# Shaping an antibody against bacterial lactate dehydrogenase

A phenylalanine on a helix is the only aromatic residue in this site, which also takes in nearby strands and loops. The target is a bacterial lactate dehydrogenase, possibly a single domain of it, and the binder is an antibody Fv. All structures and binding outcomes here are computer predictions, not measurements.

Target: MDVLLGQIREGLDYLTIQGKKVNKIKMNPNIFEKMTNKLMDVEVSDGAITVFGITIEADKNIEVYAFVMDEVT

Starting binder: VH: EVQLVESGGGLVQPGGSLRLSCAASGFTISKYFMHWVRQAPGKGLEWVARIILSFYLTRYADSVKGRFTISADTSKNTAYLQMNSLRAEDTAVYYCSRLLLRSNQGIDVWGQGTLVTVSS VL: DIQMTQSPSSLSASVGDRVTITCRASQDIKKYLAWYQQKPGKAPKLLIYSADTLESGVPSRFSGSRSGTDFTLTISSLQPEDFATYYCQQANINGGTFGQGTKVEIK

Modelled complex:
Amino acid sequence: MDVLLGQIREGLDYLTIQGKKVNKIKMNPNIFEKMTNKLMDVEVSDGAITVFGITIEADKNIEVYAFVMDEVT
Amino acid sequence: EVQLVESGGGLVQPGGSLRLSCAASGFTISKYFMHWVRQAPGKGLEWVARIILSFYLTRYADSVKGRFTISADTSKNTAYLQMNSLRAEDTAVYYCSRLLLRSNQGIDVWGQGTLVTVSS
Amino acid sequence: DIQMTQSPSSLSASVGDRVTITCRASQDIKKYLAWYQQKPGKAPKLLIYSADTLESGVPSRFSGSRSGTDFTLTISSLQPEDFATYYCQQANINGGTFGQGTKVEIK
């Protein structure tokens, strides 16, 4: 799980350098539960669960997680 | 006003069942982490179960696993605790509760509790 | 599971006294500890979260501190309304363990 959190952090940093804005992270509920043993600072704000300031949304059809970026305007 | 109101407690024989309800007002339960905490007469607080509605995730204390089921009906803004195979040691006041804005900030809203007595 | 051990189990004190209650975690829980006050016949009330942050509306005479796995609740000048039972809890969305409680009685 520490490796997973590191990968998410690195992916967010990479996308930011590319000029992209991550809107949310879709995550498998089982993966989220395992991750929460490491994330004591999970936040609930305006009905949203966030990690690293990014909204996490449950998705049973995703094996692990996926970044969702803002659409191109 | 933010409020939780428990109901459904009462006297039941060992091996019996009860369903507790926790009606919420002033906030939407689907946006929070909901817990049940119990307190046996003259004893301390014991965490029982929690549900994360947005992720469909439930978790139970070992003492109740397999016997109790936490659930919710978001259309009624109400959480539930189904208690089966009740034992004398399940006798307690049962509190419904809500975590504060962050998961590590503790429980900021408690109901007044409902008494469950399991006795022959 | 994490065990939370409170001490003392009870204490007697006078109005104006400085009161200290301790809670020890069996494992590292970082700063993720909450303190609650419970009066007879009432539900618990959150006093302190994240080891040392006061909940809104809690008097400044209450304070919390952490040293490793040892946590302390301090009441700097005990008031009549502070006679209650106090609990610590490892605060966790996956369910947290409570200490066994400390009853504060008037001398």

Numbering runs sequentially along each chain. Binder residues are marked VH or VL, and each variant is built on and compared with the best design so far.

## Variant 1

Does VH F33E + F55L + L99S strengthen binding? These swaps fall in the three VH loops. The starting design has no reliable placement on the target, so its contacts are unknown.

Result: No, predicted binding gets weaker. The variant cannot be placed reliably either, so contacts offer no explanation.

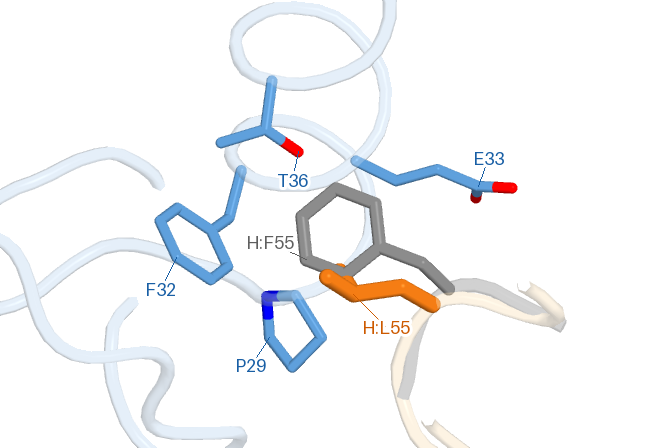
VH F55L near target F32, E33 and T36, with the old binder laid onto the new pose (old side chain gray, new orange, target blue). Here and below, any dashes link polar atoms that lie close in one sampled model; the description keeps to bonds found in a majority of the models.

## Variant 2

Is the effect of VH K31S + F55W + L101V on affinity positive, negative or null? None of the old residues has known contacts.

Result: Null, as modelled. With a larger ring at VH 55 and smaller side chains at the other positions, the pose stays uncertain.

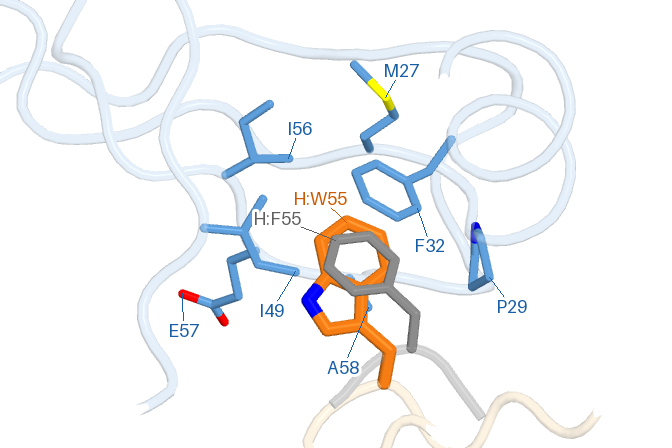
VH F55W near target F32, I49 and I56.

## Variant 3

Does VH I52Q + VL Y32M + VL I93L weaken binding? The old residues, in CDR-H2, CDR-L1 and CDR-L3, have no established partners.

Result: Yes, it is predicted to. No trustworthy pose emerges to show why.

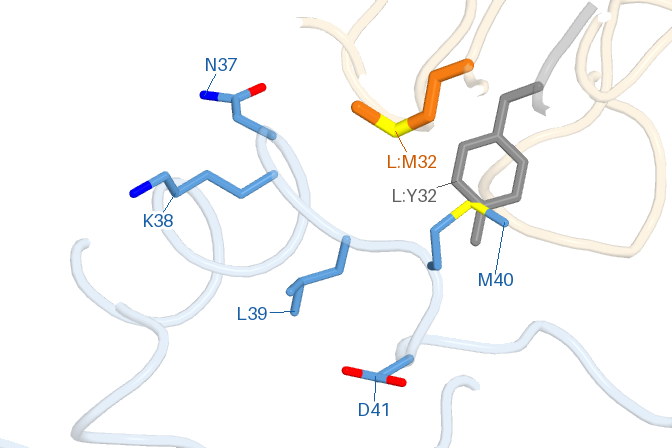
VL Y32M near target L39, M40 and D41.

## Variant 4

Does VH F55L + VH N104F + VL Y32N strengthen binding? Again, what the old residues touch is unknown.

Result: No, computed binding weakens, and the placement remains unclear. Both variants containing VH F55L fare worse, but neither isolates it.

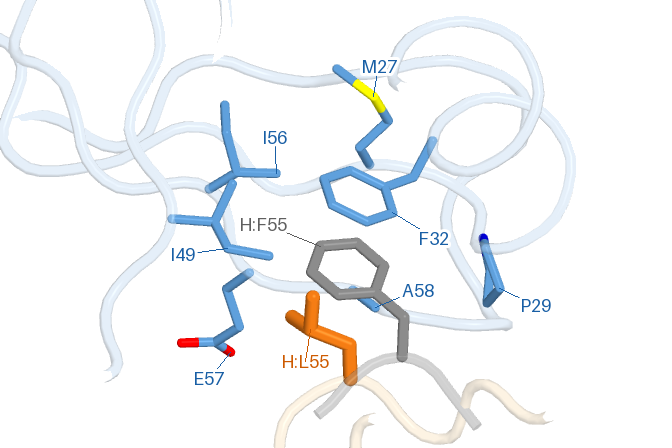
VH F55L near target F32, I49 and I56.

## Variant 5

Is the effect of VH L101W positive, negative or null? This CDR-H3 leucine has no assignable contacts.

Result: Null in the prediction. The tryptophan rests against target V44, but that brings no clear gain, and the starting design stands.

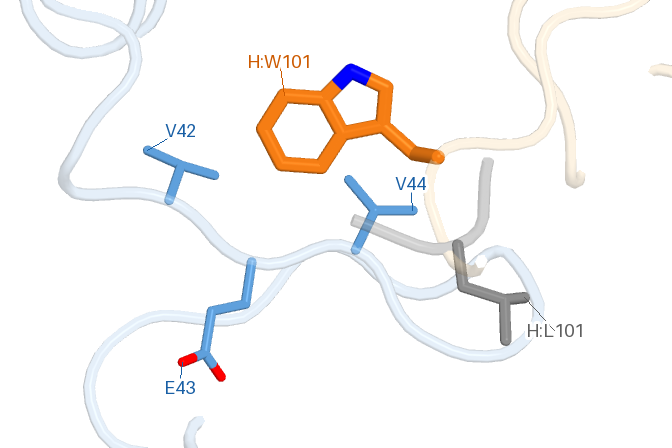
VH L101W beside target V42, E43 and V44.

## Variant 6

Does VH F55Y + VH L57M + VL D28F weaken binding? The old residues, in CDR-H2 and CDR-L1, have no dependable position on the target.

Result: No, predicted binding becomes much stronger, and all three swaps are carried forward. VH Y55 nestles against target F32, A48, I49 and I56 and hydrogen-bonds to the backbone of I49 and I56. VH M57 lies against target F32 and E33, while VL F28 only grazes target M40.

Tyrosine plausibly suits this spot because its ring covers hydrophobic side chains while its hydroxyl, which phenylalanine, leucine and tryptophan lack, can reach the backbone. Still, the credit belongs to the set.

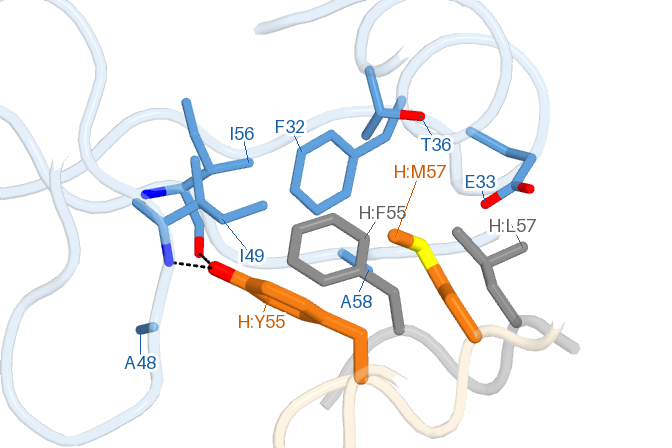
VH F55Y + L57M among target F32, E33, A48, I49 and I56.

## Variant 7

Does VH L99S strengthen binding? This CDR-H3 leucine makes no lasting contact with the target.

Result: No, modelled binding gets much weaker, and the pose becomes unreliable. The leucine may support the loop's shape from within, which a small polar serine would do poorly.

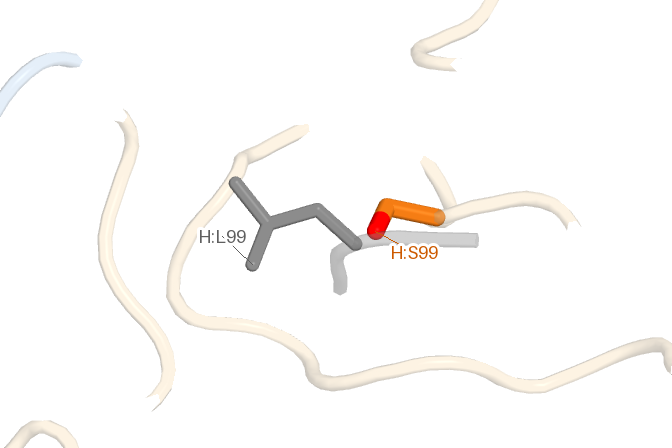
VH L99S, with no target residue close enough to draw.

## Variant 8

Is the effect of VH L100A + VL Y32N + VL I93L positive, negative or null? VH L100 has no consistent target partner. VL Y32 lies against target M40 and D41 and hydrogen-bonds to D41, while VL I93 touches target T36 and V42.

Result: Positive in the prediction, and all three are kept. VH A100 also lacks a steady contact. VL N32 bonds to the backbone of target M40, as VH N104 stops doing, and VL L93 adds target L39 to its contacts. VH L101 now touches target V44 and pairs with its backbone, and VH R102 meets target E43.

CDR-H3 may be sitting better along the target strand. Both VL swaps appeared earlier in weaker variants, so their surroundings probably matter.

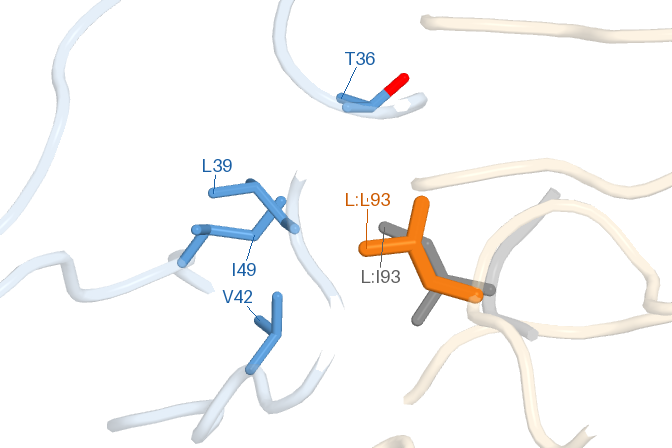
VL I93L beside target T36, L39 and V42.

## Variant 9

Does VH F33I weaken binding? This CDR-H1 phenylalanine presses against target V44 and I49.

Result: No, it strengthens predicted binding and is carried forward. The isoleucine keeps target V44 but gives up I49. Contacts alone do not explain the gain, though a smaller hydrophobic side chain may ease crowding.

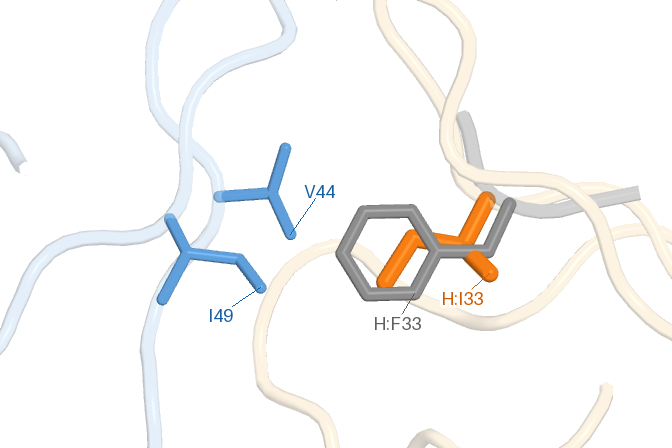
VH F33I beside target V44 and I49.

## Variant 10

Does VH M57L + VH Q105L + VL L93I strengthen binding? VH M57 touches target F32 and E33, VH Q105 has no regular partner, and VL L93 now rests on target T36 and L39.

Result: No, computed binding falls sharply. VH L57 keeps the same partners, VH L105 reaches target V42, and VL I93 trades target L39 for V42. Target D41 gains a salt bridge with VL K30 but loses VH N104. Rearrangement around this target loop may be costly, though no single swap can be blamed.

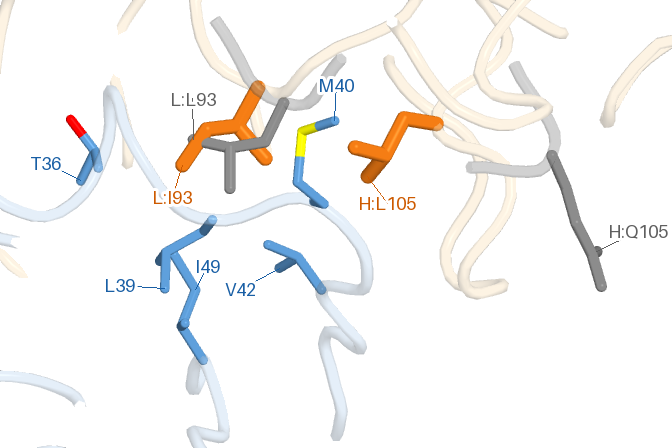
VL L93I + VH Q105L near target T36, L39 and V42.

## Variant 11

Is the effect of VH S54F + VH N104Q + VL N94Q positive, negative or null? All three old residues form hydrogen bonds: VH S54 to the backbone of target G47, VH N104 to target D41, and VL N94 to target T36 and N37.

Result: Strongly negative, as modelled, with no credible pose left. Phenylalanine lacks serine's hydroxyl, and each glutamine is a carbon longer than asparagine, so the swaps may spoil closely spaced bonds.

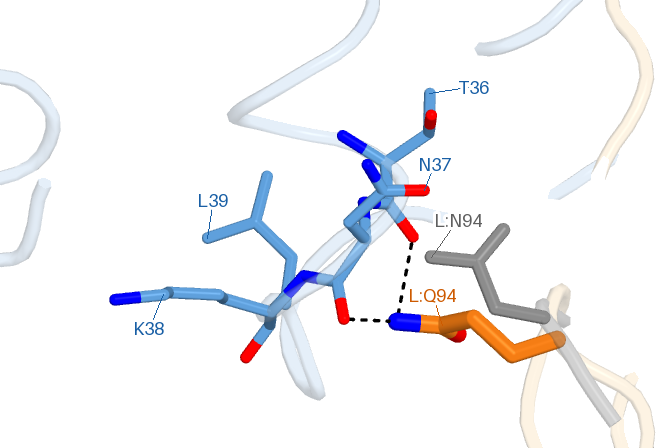
VL N94Q near target T36 and N37.

## Variant 12

Does VH S103G + VL L93R + VL N94Q weaken binding? VH S103 bonds to the backbone of target V42. VL L93 lies against target T36 and L39, and VL N94 bonds to T36 and N37.

Result: Yes, predicted binding is far weaker, and the binder shifts. VH G103 loses steady contact. VL R93 reaches target D41, V42 and V44, and VL Q94 bonds to the backbone of target T36 and L39. Despite other new contacts, VH I33 leaves target V44, and VH R50 and R59 lose bonds to target E33. The new arrangement apparently cannot make up for the anchors it displaces.

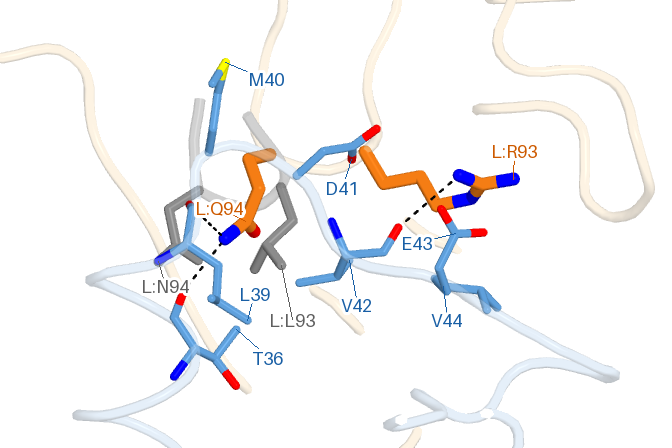
VL L93R + N94Q near target T36, L39, D41, V42 and V44.

## Variant 13

Does VH N104L strengthen binding? The asparagine rests against target D41 and hydrogen-bonds to it.

Result: No, expected binding stays about the same. Leucine still touches target D41 without the hydrogen bond, suggesting that this bond is dispensable.

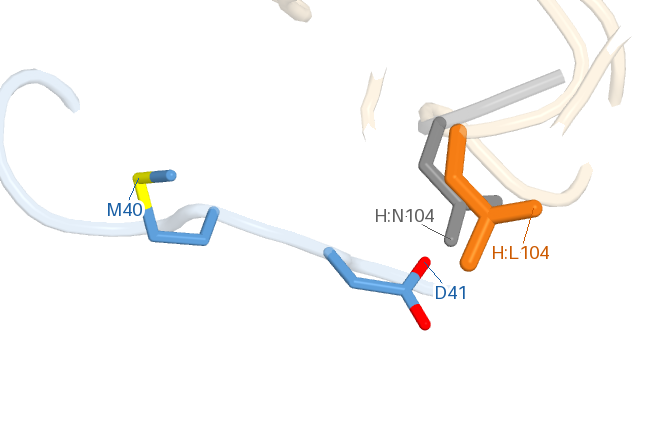
VH N104L beside target M40 and D41.

## Variant 14

Is the effect of VH N104H + VL I29L + VL N32Y positive, negative or null? VH N104 bonds to target D41, VL I29 brushes target M40, and VL N32 bonds to the M40 backbone.

Result: Null, by prediction. VH H104 touches target D41, VL L29 still only brushes M40, and VL Y32 lies against both. The old hydrogen bonds disappear, as does one from VL N94 to target N37. Packing may compensate, or these bonds may contribute little.

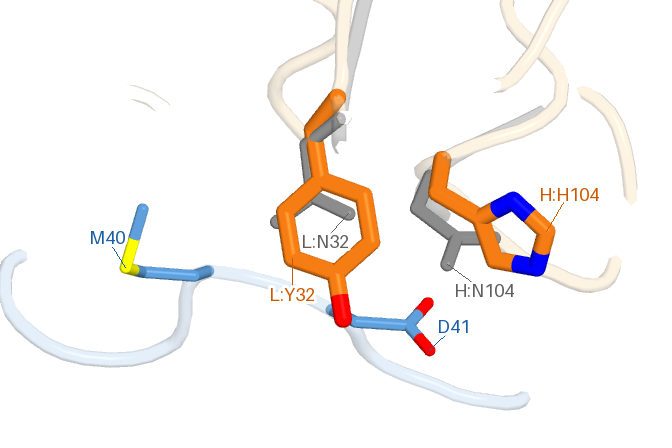
VH N104H + VL N32Y beside target M40 and D41.

## Variant 15

Does VL N32S weaken binding? The asparagine hydrogen-bonds to the backbone of target M40.

Result: No, modelled binding looks unaffected. Serine makes the same bond, so either small polar residue seems to serve.

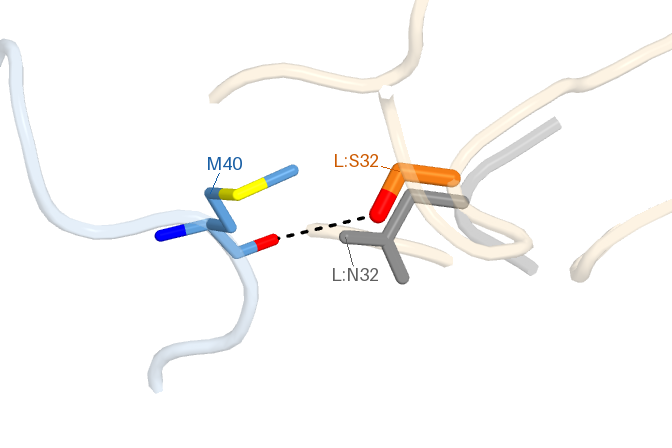
VL N32S beside target M40.

## What this target wants

The overall best is variant 9, carrying VH F33I + F55Y + L57M + L100A and VL D28F + Y32N + I93L. It is predicted to bind far better than the start, with moderate confidence in the interface.

Final binder: VH: EVQLVESGGGLVQPGGSLRLSCAASGFTISKYIMHWVRQAPGKGLEWVARIILSYYMTRYADSVKGRFTISADTSKNTAYLQMNSLRAEDTAVYYCSRLALRSNQGIDVWGQGTLVTVSS VL: DIQMTQSPSSLSASVGDRVTITCRASQFIKKNLAWYQQKPGKAPKLLIYSADTLESGVPSRFSGSRSGTDFTLTISSLQPEDFATYYCQQANLNGGTFGQGTKVEIK

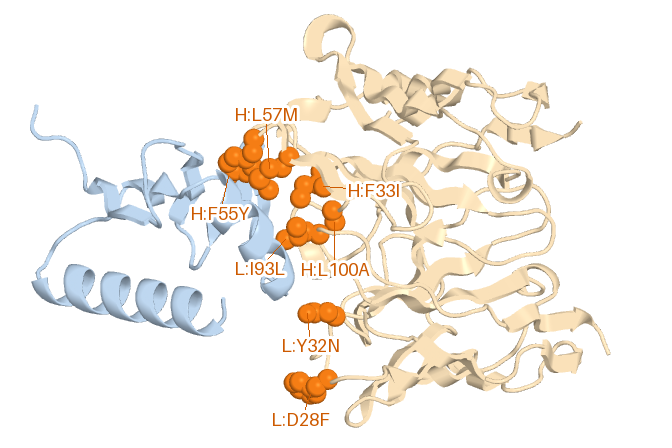
The final complex, with the target pale blue, the binder pale orange and changed side chains as orange spheres.

The predictions favor covering the hydrophobic patch around target F32, I49 and I56 with tyrosine at VH 55, flanked by methionine at VH 57. They prefer isoleucine to phenylalanine at VH 33, against target V44. Leucine at VL 93, against target T36 and L39, also belongs to the favored set, though it is never tested alone.

Polar contacts surround this packing. VH L101 and S103 pair with the backbone of target V44 and V42, while short side chains at VH S54 and VL N94 bond to target G47 and to T36 and N37. Positive residues meet the target's acids: VH R50 and R59 at E33, VH R102 at D41, and VH K31 at D46. VH 104 and VL 32 tolerate several side chains.

The predictions argue against serine in place of VH L99, even though that leucine makes no steady target contact. They also disfavor combinations that put bulk at VH 54, glycine at VH 103, arginine at VL 93 or glutamine at VL 94, and the combination of VH M57L + VH Q105L + VL L93I.